# Nanobody mutations against an Mth938-like domain

A binder for this bacterial Mth938-like domain-containing protein faces a mixed surface, where aliphatic and aromatic side chains lie next to acidic ones on short helices and the neighbouring strands and loops. The chemical problem is to cover the nonpolar parts without stranding a charge away from water or a partner.

Target sequence: MRPGPETGPAACYGGLMHIDSYEFGHIVIDGKSYRQDLLIWPGRILSDWWRAEGHLLQIVDVYEALAANPQVLVVGMGQPGRMQVDPALAAHLKDQGVELIALPTREACQFINRLEGKRRLAAALHLTC

Starting nanobody (VHH): DVQLQASGGGSVQAGGSLRLSCVASQNVFSLGAIGWYRQVPGSQRERVALILFGTPYYAGSVEGRFTISRDNAKNSIYLQMNNLKPEDSAVYYCRAFTGDIYWGQGTQVTVSS

Modelled complex:
Amino acid sequence: MRPGPETGPAACYGGLMHIDSYEFGHIVIDGKSYRQDLLIWPGRILSDWWRAEGHLLQIVDVYEALAANPQVLVVGMGQPGRMQVDPALAAHLKDQGVELIALPTREACQFINRLEGKRRLAAALHLTC
Amino acid sequence: DVQLQASGGGSVQAGGSLRLSCVASQNVFSLGAIGWYRQVPGSQRERVALILFGTPYYAGSVEGRFTISRDNAKNSIYLQMNNLKPEDSAVYYCRAFTGDIYWGQGTQVTVSS
Repeated sequence: MRPGPETGPAACYGGLMHIDSYEFGHIVIDGKSYRQDLLIWPGRILSDWWRAEGHLLQIVDVYEALAANPQVLVVGMGQPGRMQVDPALAAHLKDQGVELIALPTREACQFINRLEGKRRLAAALHLTC
Repeated sequence: DVQLQASGGGSVQAGGSLRLSCVASQNVFSLGAIGWYRQVPGSQRERVALILFGTPYYAGSVEGRFTISRDNAKNSIYLQMNNLKPEDSAVYYCRAFTGDIYWGQGTQVTVSS
């Protein structure tokens, strides 16, 4: 499906989120500031979120986002990118047909903005190191 | 809509035990993810224990001391907290995820040294 011109409801697809800016420890999404790690899925931003292990992303950390049946999970690995994706989670995503994109968080934010409105996406964003 | 009611908090000396209970208004504990969270004033709420697809998961700080369990017949989950430490003092919340997130009211746990 393609996004069309912004002229009516039928031309809009997917999530409506736009990341306005990111810097170390601080992200602005749709005009709202967040200073904590985030889990995002269509229609929801969970800001009261952190992982069982600070630098390892596991299925117990993202199951809410996965229940929304995203086509892609974008992982912001922190800056410079020390957070890792648990191999068991990566295998689960592959088995479920969910594309995994793991990038340092600045690049992840840019990638999210390019995908918004084009893909049903979820994101797990680590904001610091 | 799911209503969650947590109870069983209280005061106890270090080394003691408490058992928290959470009763749901609907049968949600067989389908989704359910768990216990806690919050110390001035901090984020943290996950303490979770049952996800029947498998329990624990925060490292409580593993071996806390046990989450489920009684589907009573629409209830429990948190057995043994060998309590002052750093376990917090408001404890139960939470259910069924596609939406539902929180119980908090129950205070206070562990004195």

Residues are numbered sequentially along each chain, not by an antibody scheme. All structures and outcomes here are computed, and none has been tested by experiment.

In the starting model, the binder's A33, L50, L52 and Y57 gather around target V60 and Y63, while its F97 lies against target Y63, E64 and A67. Binder R47 and R95 form salt bridges with target D61 and E64, respectively. Each candidate adds one mutation to the running best and is compared with it.

## L50R

The predicted effect of L50R, in the binder's CDR2, is negative. Leucine here packs against target V60 and Y63, whereas the arginine candidate has no reliable docked arrangement. A long, charged side chain probably fits this nonpolar spot poorly, even with target D61 nearby. The starting design remains the running best.

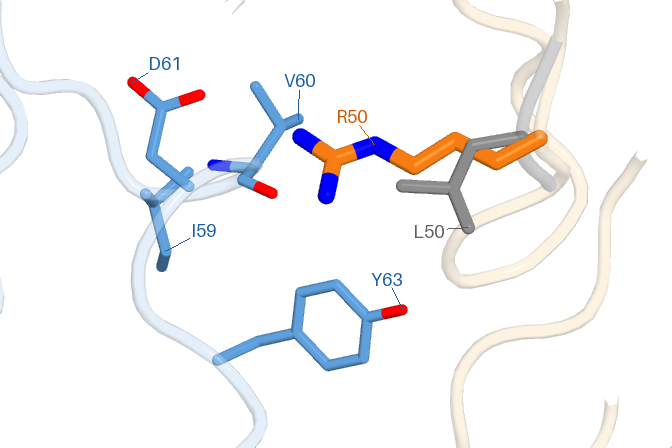
L50R laid onto the earlier design's pose, with the old side chain in gray, the new one in orange and target I59, V60, D61 and Y63 in blue. In every panel, a dashed line is a polar contact in that particular model; some don't hold up in repeat predictions, and the text doesn't count them.

## Y57L

With Y57L, also in CDR2, the nanobody is predicted to bind more weakly. The tyrosine rests on target V60, but the leucine candidate cannot be placed with confidence. Leucine would seem a natural partner for valine, so hydrophobicity alone is apparently not enough here. Y57 stays.

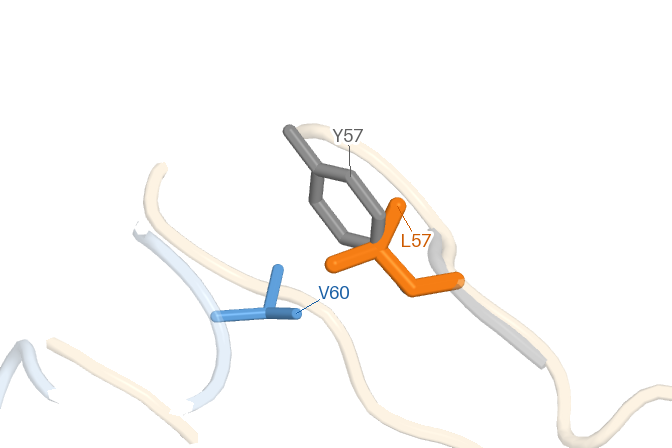
Y57L superimposed on the earlier design's pose, beside target V60.

## F53W

The modelled interface improves with F53W. Phenylalanine at this CDR2 position makes no consistent contact, while tryptophan packs against target I59 and H92. The larger indole probably spans a gap that the phenyl ring cannot, extending the interface to a further patch of helical surface. This candidate becomes the running best.

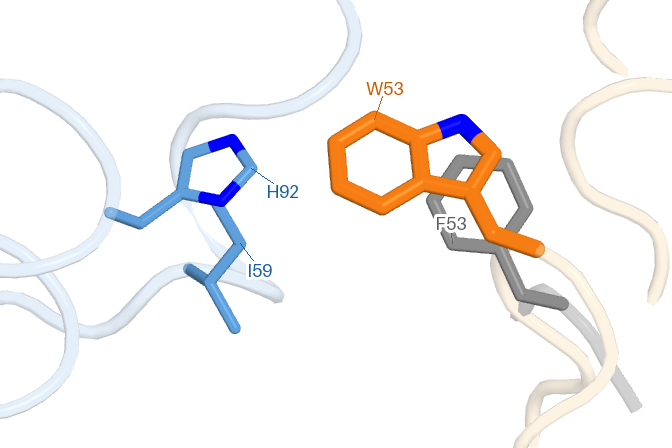
F53W with target I59 and H92.

## F97V

F97V, in CDR3, has a negative predicted effect. Valine touches the same target residues as phenylalanine (Y63, E64 and A67), but the nanobody shifts on the target. Binder Y37 gains a hydrogen bond to target Y63, and binder R95 and I101 gain packing against target E64 and W41, respectively. These additions apparently do not make up for the broad surface of the ring, and F97 is kept.

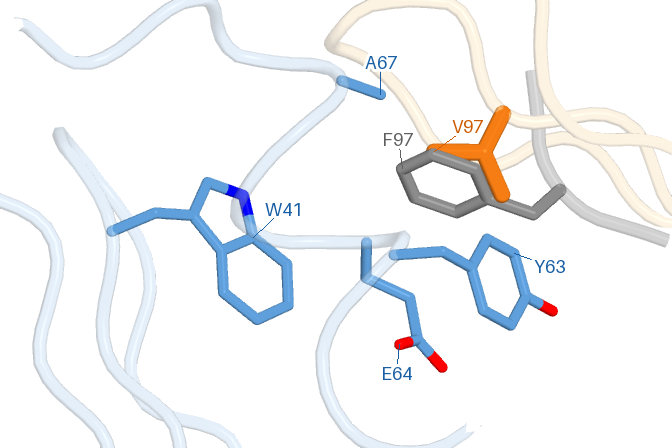
F97V among target W41, Y63, E64 and A67.

## Y57M

Y57M makes the modelled interface deteriorate sharply. The tyrosine's packing on target V60 gives way to a complex with no dependable pose. Methionine is flexible and leucine branched, but neither has a flat ring, which may be what this position needs. The running best is unchanged.

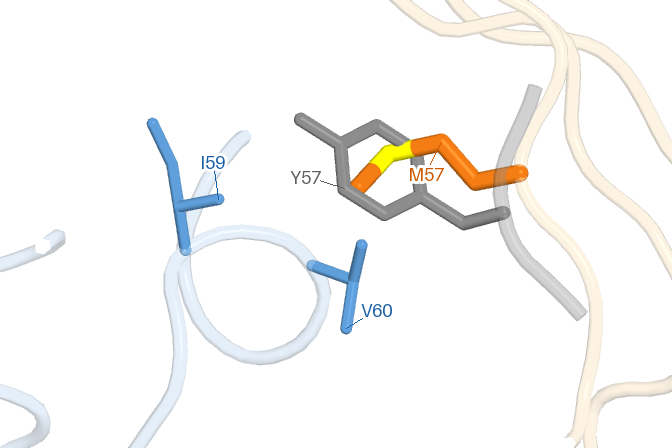
Y57M near target I59 and V60.

## R95Y

The candidate carrying R95Y, in CDR3, is predicted to bind more weakly. Arginine hydrogen-bonds to target Y63 and forms a salt bridge with target E64. Tyrosine hydrogen-bonds to both and packs on Y63, but it has no positive charge. The ion pair seems to be worth more than these neutral replacements, so R95 remains.

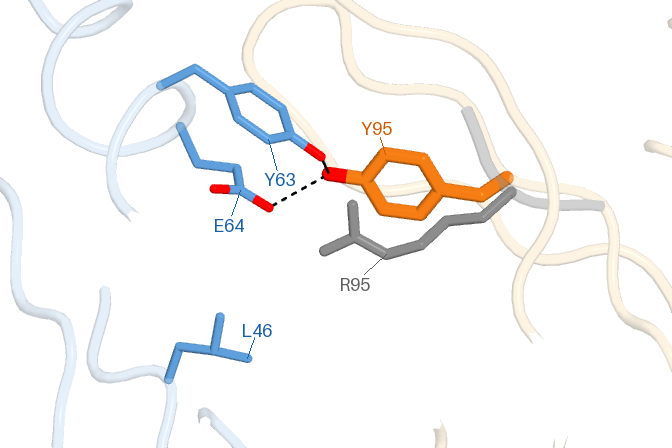
R95Y with target L46, Y63 and E64.

## G32I

For G32I, in CDR1, the predicted effect is strongly positive. Glycine has no lasting contact with the target, and isoleucine only grazes target Y63 and A67. So light a touch does not explain so large a gain. The branched side chain may restrain the loop or support neighbouring binder residues, though that is conjecture. I32 joins W53 in the running best.

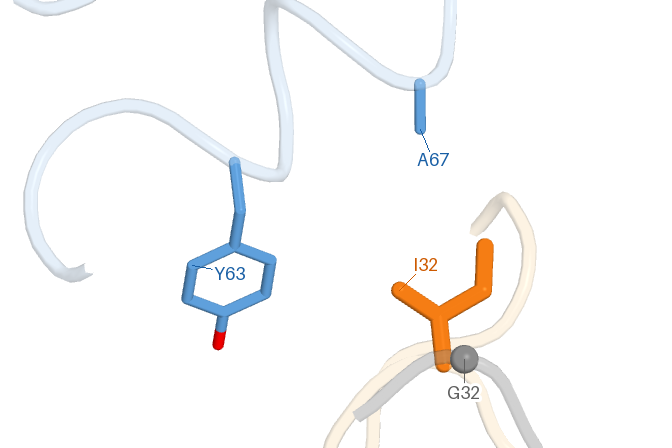
G32I beside target Y63 and A67.

## Y57H

With Y57H, the nanobody is predicted to bind more tightly. Histidine packs on target V60 just as tyrosine does, so the contacts do not show where the gain comes from. Taken with the leucine and methionine candidates, made on earlier designs, the result suggests that a planar ring suits this position and that a compact one is enough. H57 is carried forward with I32 and W53.

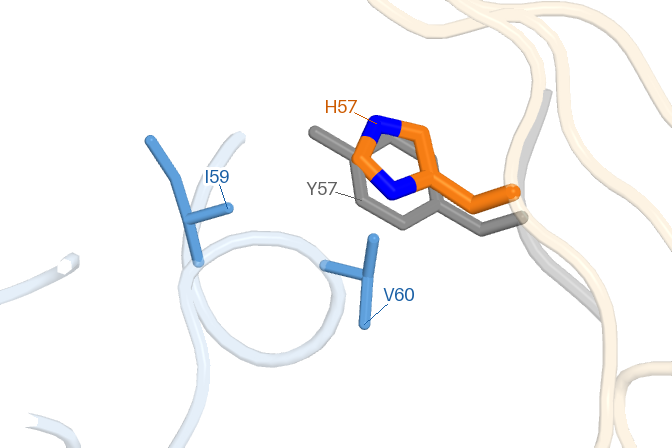
Y57H near target I59 and V60.

## F97Y

The modelled interface deteriorates when F97Y adds a hydroxyl to the CDR3 ring. Tyrosine keeps the packing against target Y63 and E64 but loses target A67. The hydroxyl finds no hydrogen bond to the target and may nudge the ring away from the alanine's methyl group. The mutation is dropped.

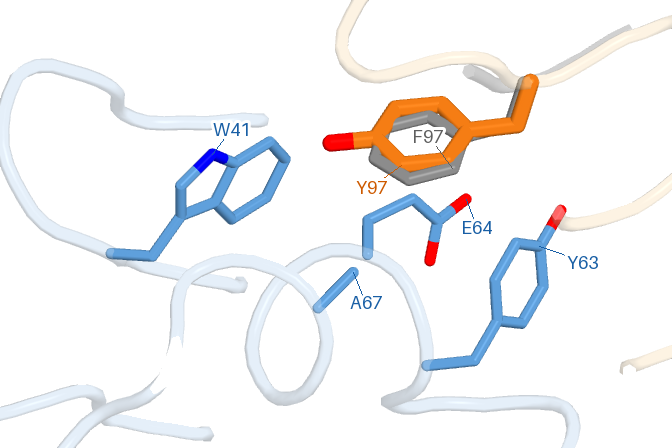
F97Y among target W41, Y63, E64 and A67.

## F97E

F97E has a strongly negative predicted effect. Where phenylalanine covers target Y63, E64 and A67, glutamate leaves the complex without a convincing pose. It removes the nonpolar ring and would bring a carboxylate close to target E64, both plausible costs. F97 stays in place.

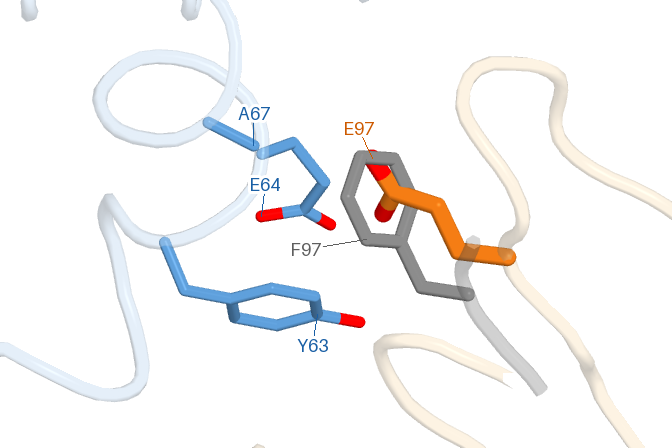
F97E with target Y63, E64 and A67.

## F97H

The F97H candidate is predicted to bind much more weakly. Histidine still meets target Y63 and E64, but not A67. Elsewhere, binder W53 gains packing on target Y63, while binder R47 loses target W50, binder L50 loses target V60, and the salt bridge from binder D100 to target R44 disappears.

A smaller, more polar ring seems to seat the whole interface less well. The side chain that helps at binder position 57 thus does not help here, and the running best keeps F97.

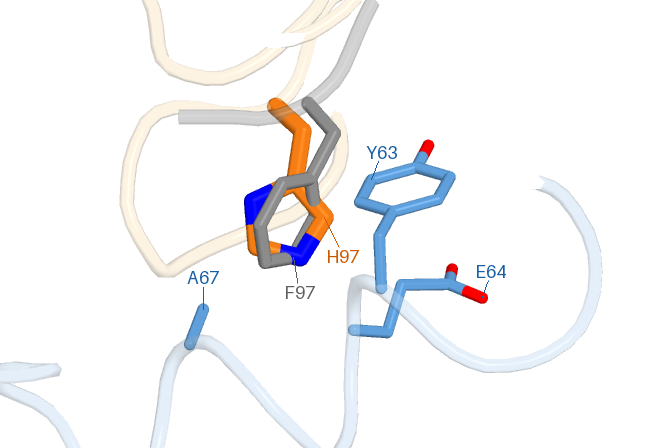
F97H with target Y63, E64 and A67.

## L50M

L50M causes the modelled interface to deteriorate. Methionine packs on target V60 and Y63, as leucine does. Binder R45 also gains a backbone hydrogen bond to target W50, and binder W53 reaches target Y63. These contacts leave the decline unexplained, although leucine's compact, branched shape may fit better than the longer chain of either methionine or arginine. L50 is retained.

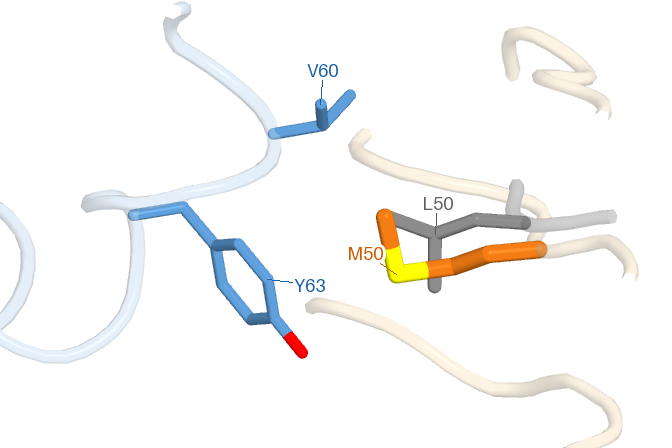
L50M against target V60 and Y63.

## R95Y alongside I32 and H57

On a running best that now includes I32 and H57, the predicted effect of R95Y is strongly negative. Tyrosine again hydrogen-bonds to target Y63 and E64 and packs on Y63, at the cost of the salt bridge to E64. This time binder L50 also loses target V60, while binder W53 gains target Y63. A loss in both backgrounds supports the inference that the charge matters, and arginine is kept.

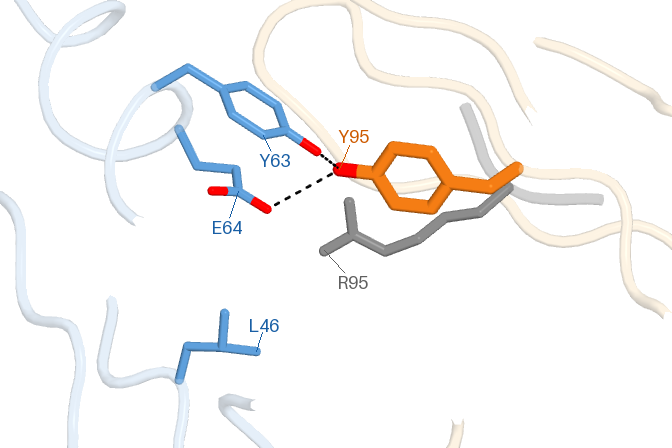
R95Y in the updated background, with target L46, Y63 and E64.

## F97R

With F97R, the modelled interface deteriorates severely. The phenylalanine's contacts with target Y63, E64 and A67 are replaced by no trustworthy binding arrangement. Arginine might be expected to pair with target E64, but binder R95 already does so in the running best. Since both charges fare badly at position 97, its role is probably nonpolar packing. This candidate is set aside.

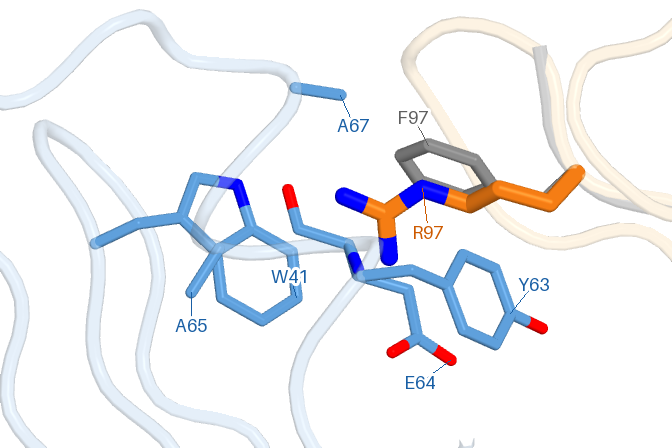
F97R overlaid on the earlier design's pose, with target W41, Y63, E64, A65 and A67.

## L52I

L52I, in CDR2, gives a nanobody that is predicted to bind more weakly. Isoleucine keeps leucine's contacts with target V60 and Y63, but the surrounding packing changes. Binder I32 settles against target A67, and binder W53 against target Y63 and A67. Meanwhile, binder E46 and R47 lose target W50, and binder L50 loses target V60. Moving the branch closer to the backbone may favor one side of the interface at the other's expense. L52 stays.

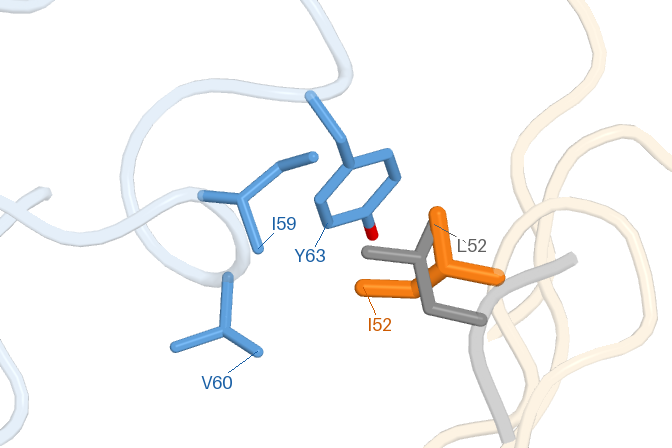
L52I near target I59, V60 and Y63.

## L52W

The predicted effect of L52W is negative, and large. Leucine fits against target V60 and Y63, whereas the tryptophan candidate has no well-defined pose. The indole is probably too bulky for a position that is sensitive even to leucine's isomer. The running best is left as it is.

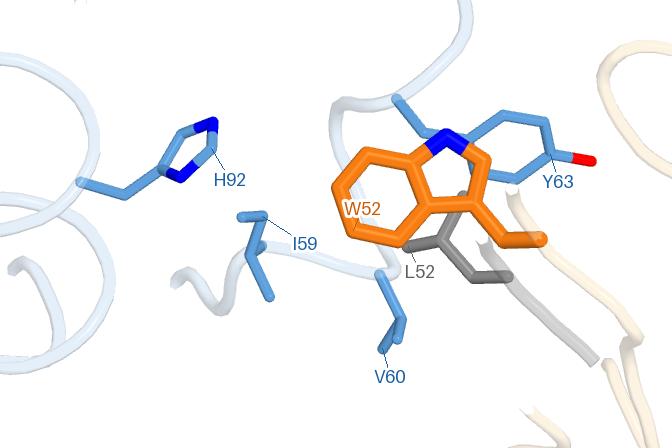
L52W with target I59, V60, Y63 and H92.

## The resulting design

The best design overall carries G32I, F53W and Y57H. Its interface is modelled with confidence, and it is predicted to bind much more tightly than the starting nanobody.

Final sequence: DVQLQASGGGSVQAGGSLRLSCVASQNVFSLIAIGWYRQVPGSQRERVALILWGTPHYAGSVEGRFTISRDNAKNSIYLQMNNLKPEDSAVYYCRAFTGDIYWGQGTQVTVSS

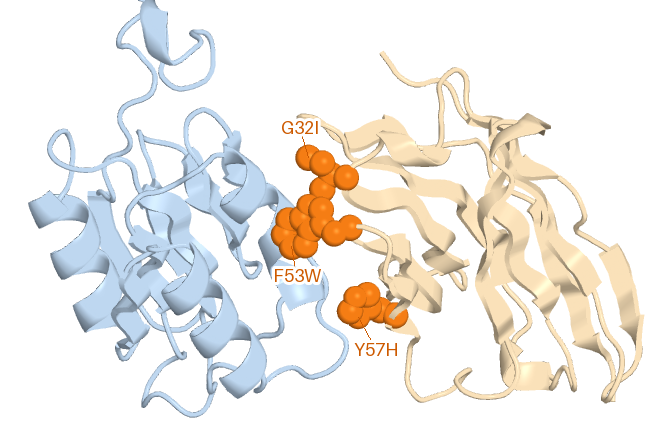
The whole final complex, with the target in pale blue, the binder in pale orange and the side chains that differ from the start as orange spheres.

## What this target wants from a binder

The predictions favor close, nonpolar coverage of target V60 and Y63. Binder L50 and L52 touch both, and leucine outperforms the alternatives tried at each position. Binder A33 adds packing on target Y63. At binder position 97, phenylalanine covers target Y63, E64 and A67 better than the smaller, more polar or charged replacements.

Around this core, the models favor tryptophan at binder position 53 to reach target I59 and H92, and a flat ring at 57, histidine in preference to tyrosine, against target V60. Isoleucine at binder position 32 is strongly preferred to glycine, for reasons that its slight contact does not reveal.

The target's charges are met by opposite ones: binder R95 with target E64, binder R47 with target D61, and binder D100 with target R44. Only the first pair is probed by mutation, and arginine is favored over tyrosine. Binder Q44, E46 and R47 also pack on target W50, and binder I101 on target L46, though these positions are likewise untested.

The predictions argue against arginine at binder position 50, either charge at 97, a bulky ring at 52, leucine or methionine at 57, and giving up the positive charge at 95. Even conservative swaps in the core are disfavored, and extra contacts elsewhere do not by themselves signal a better design.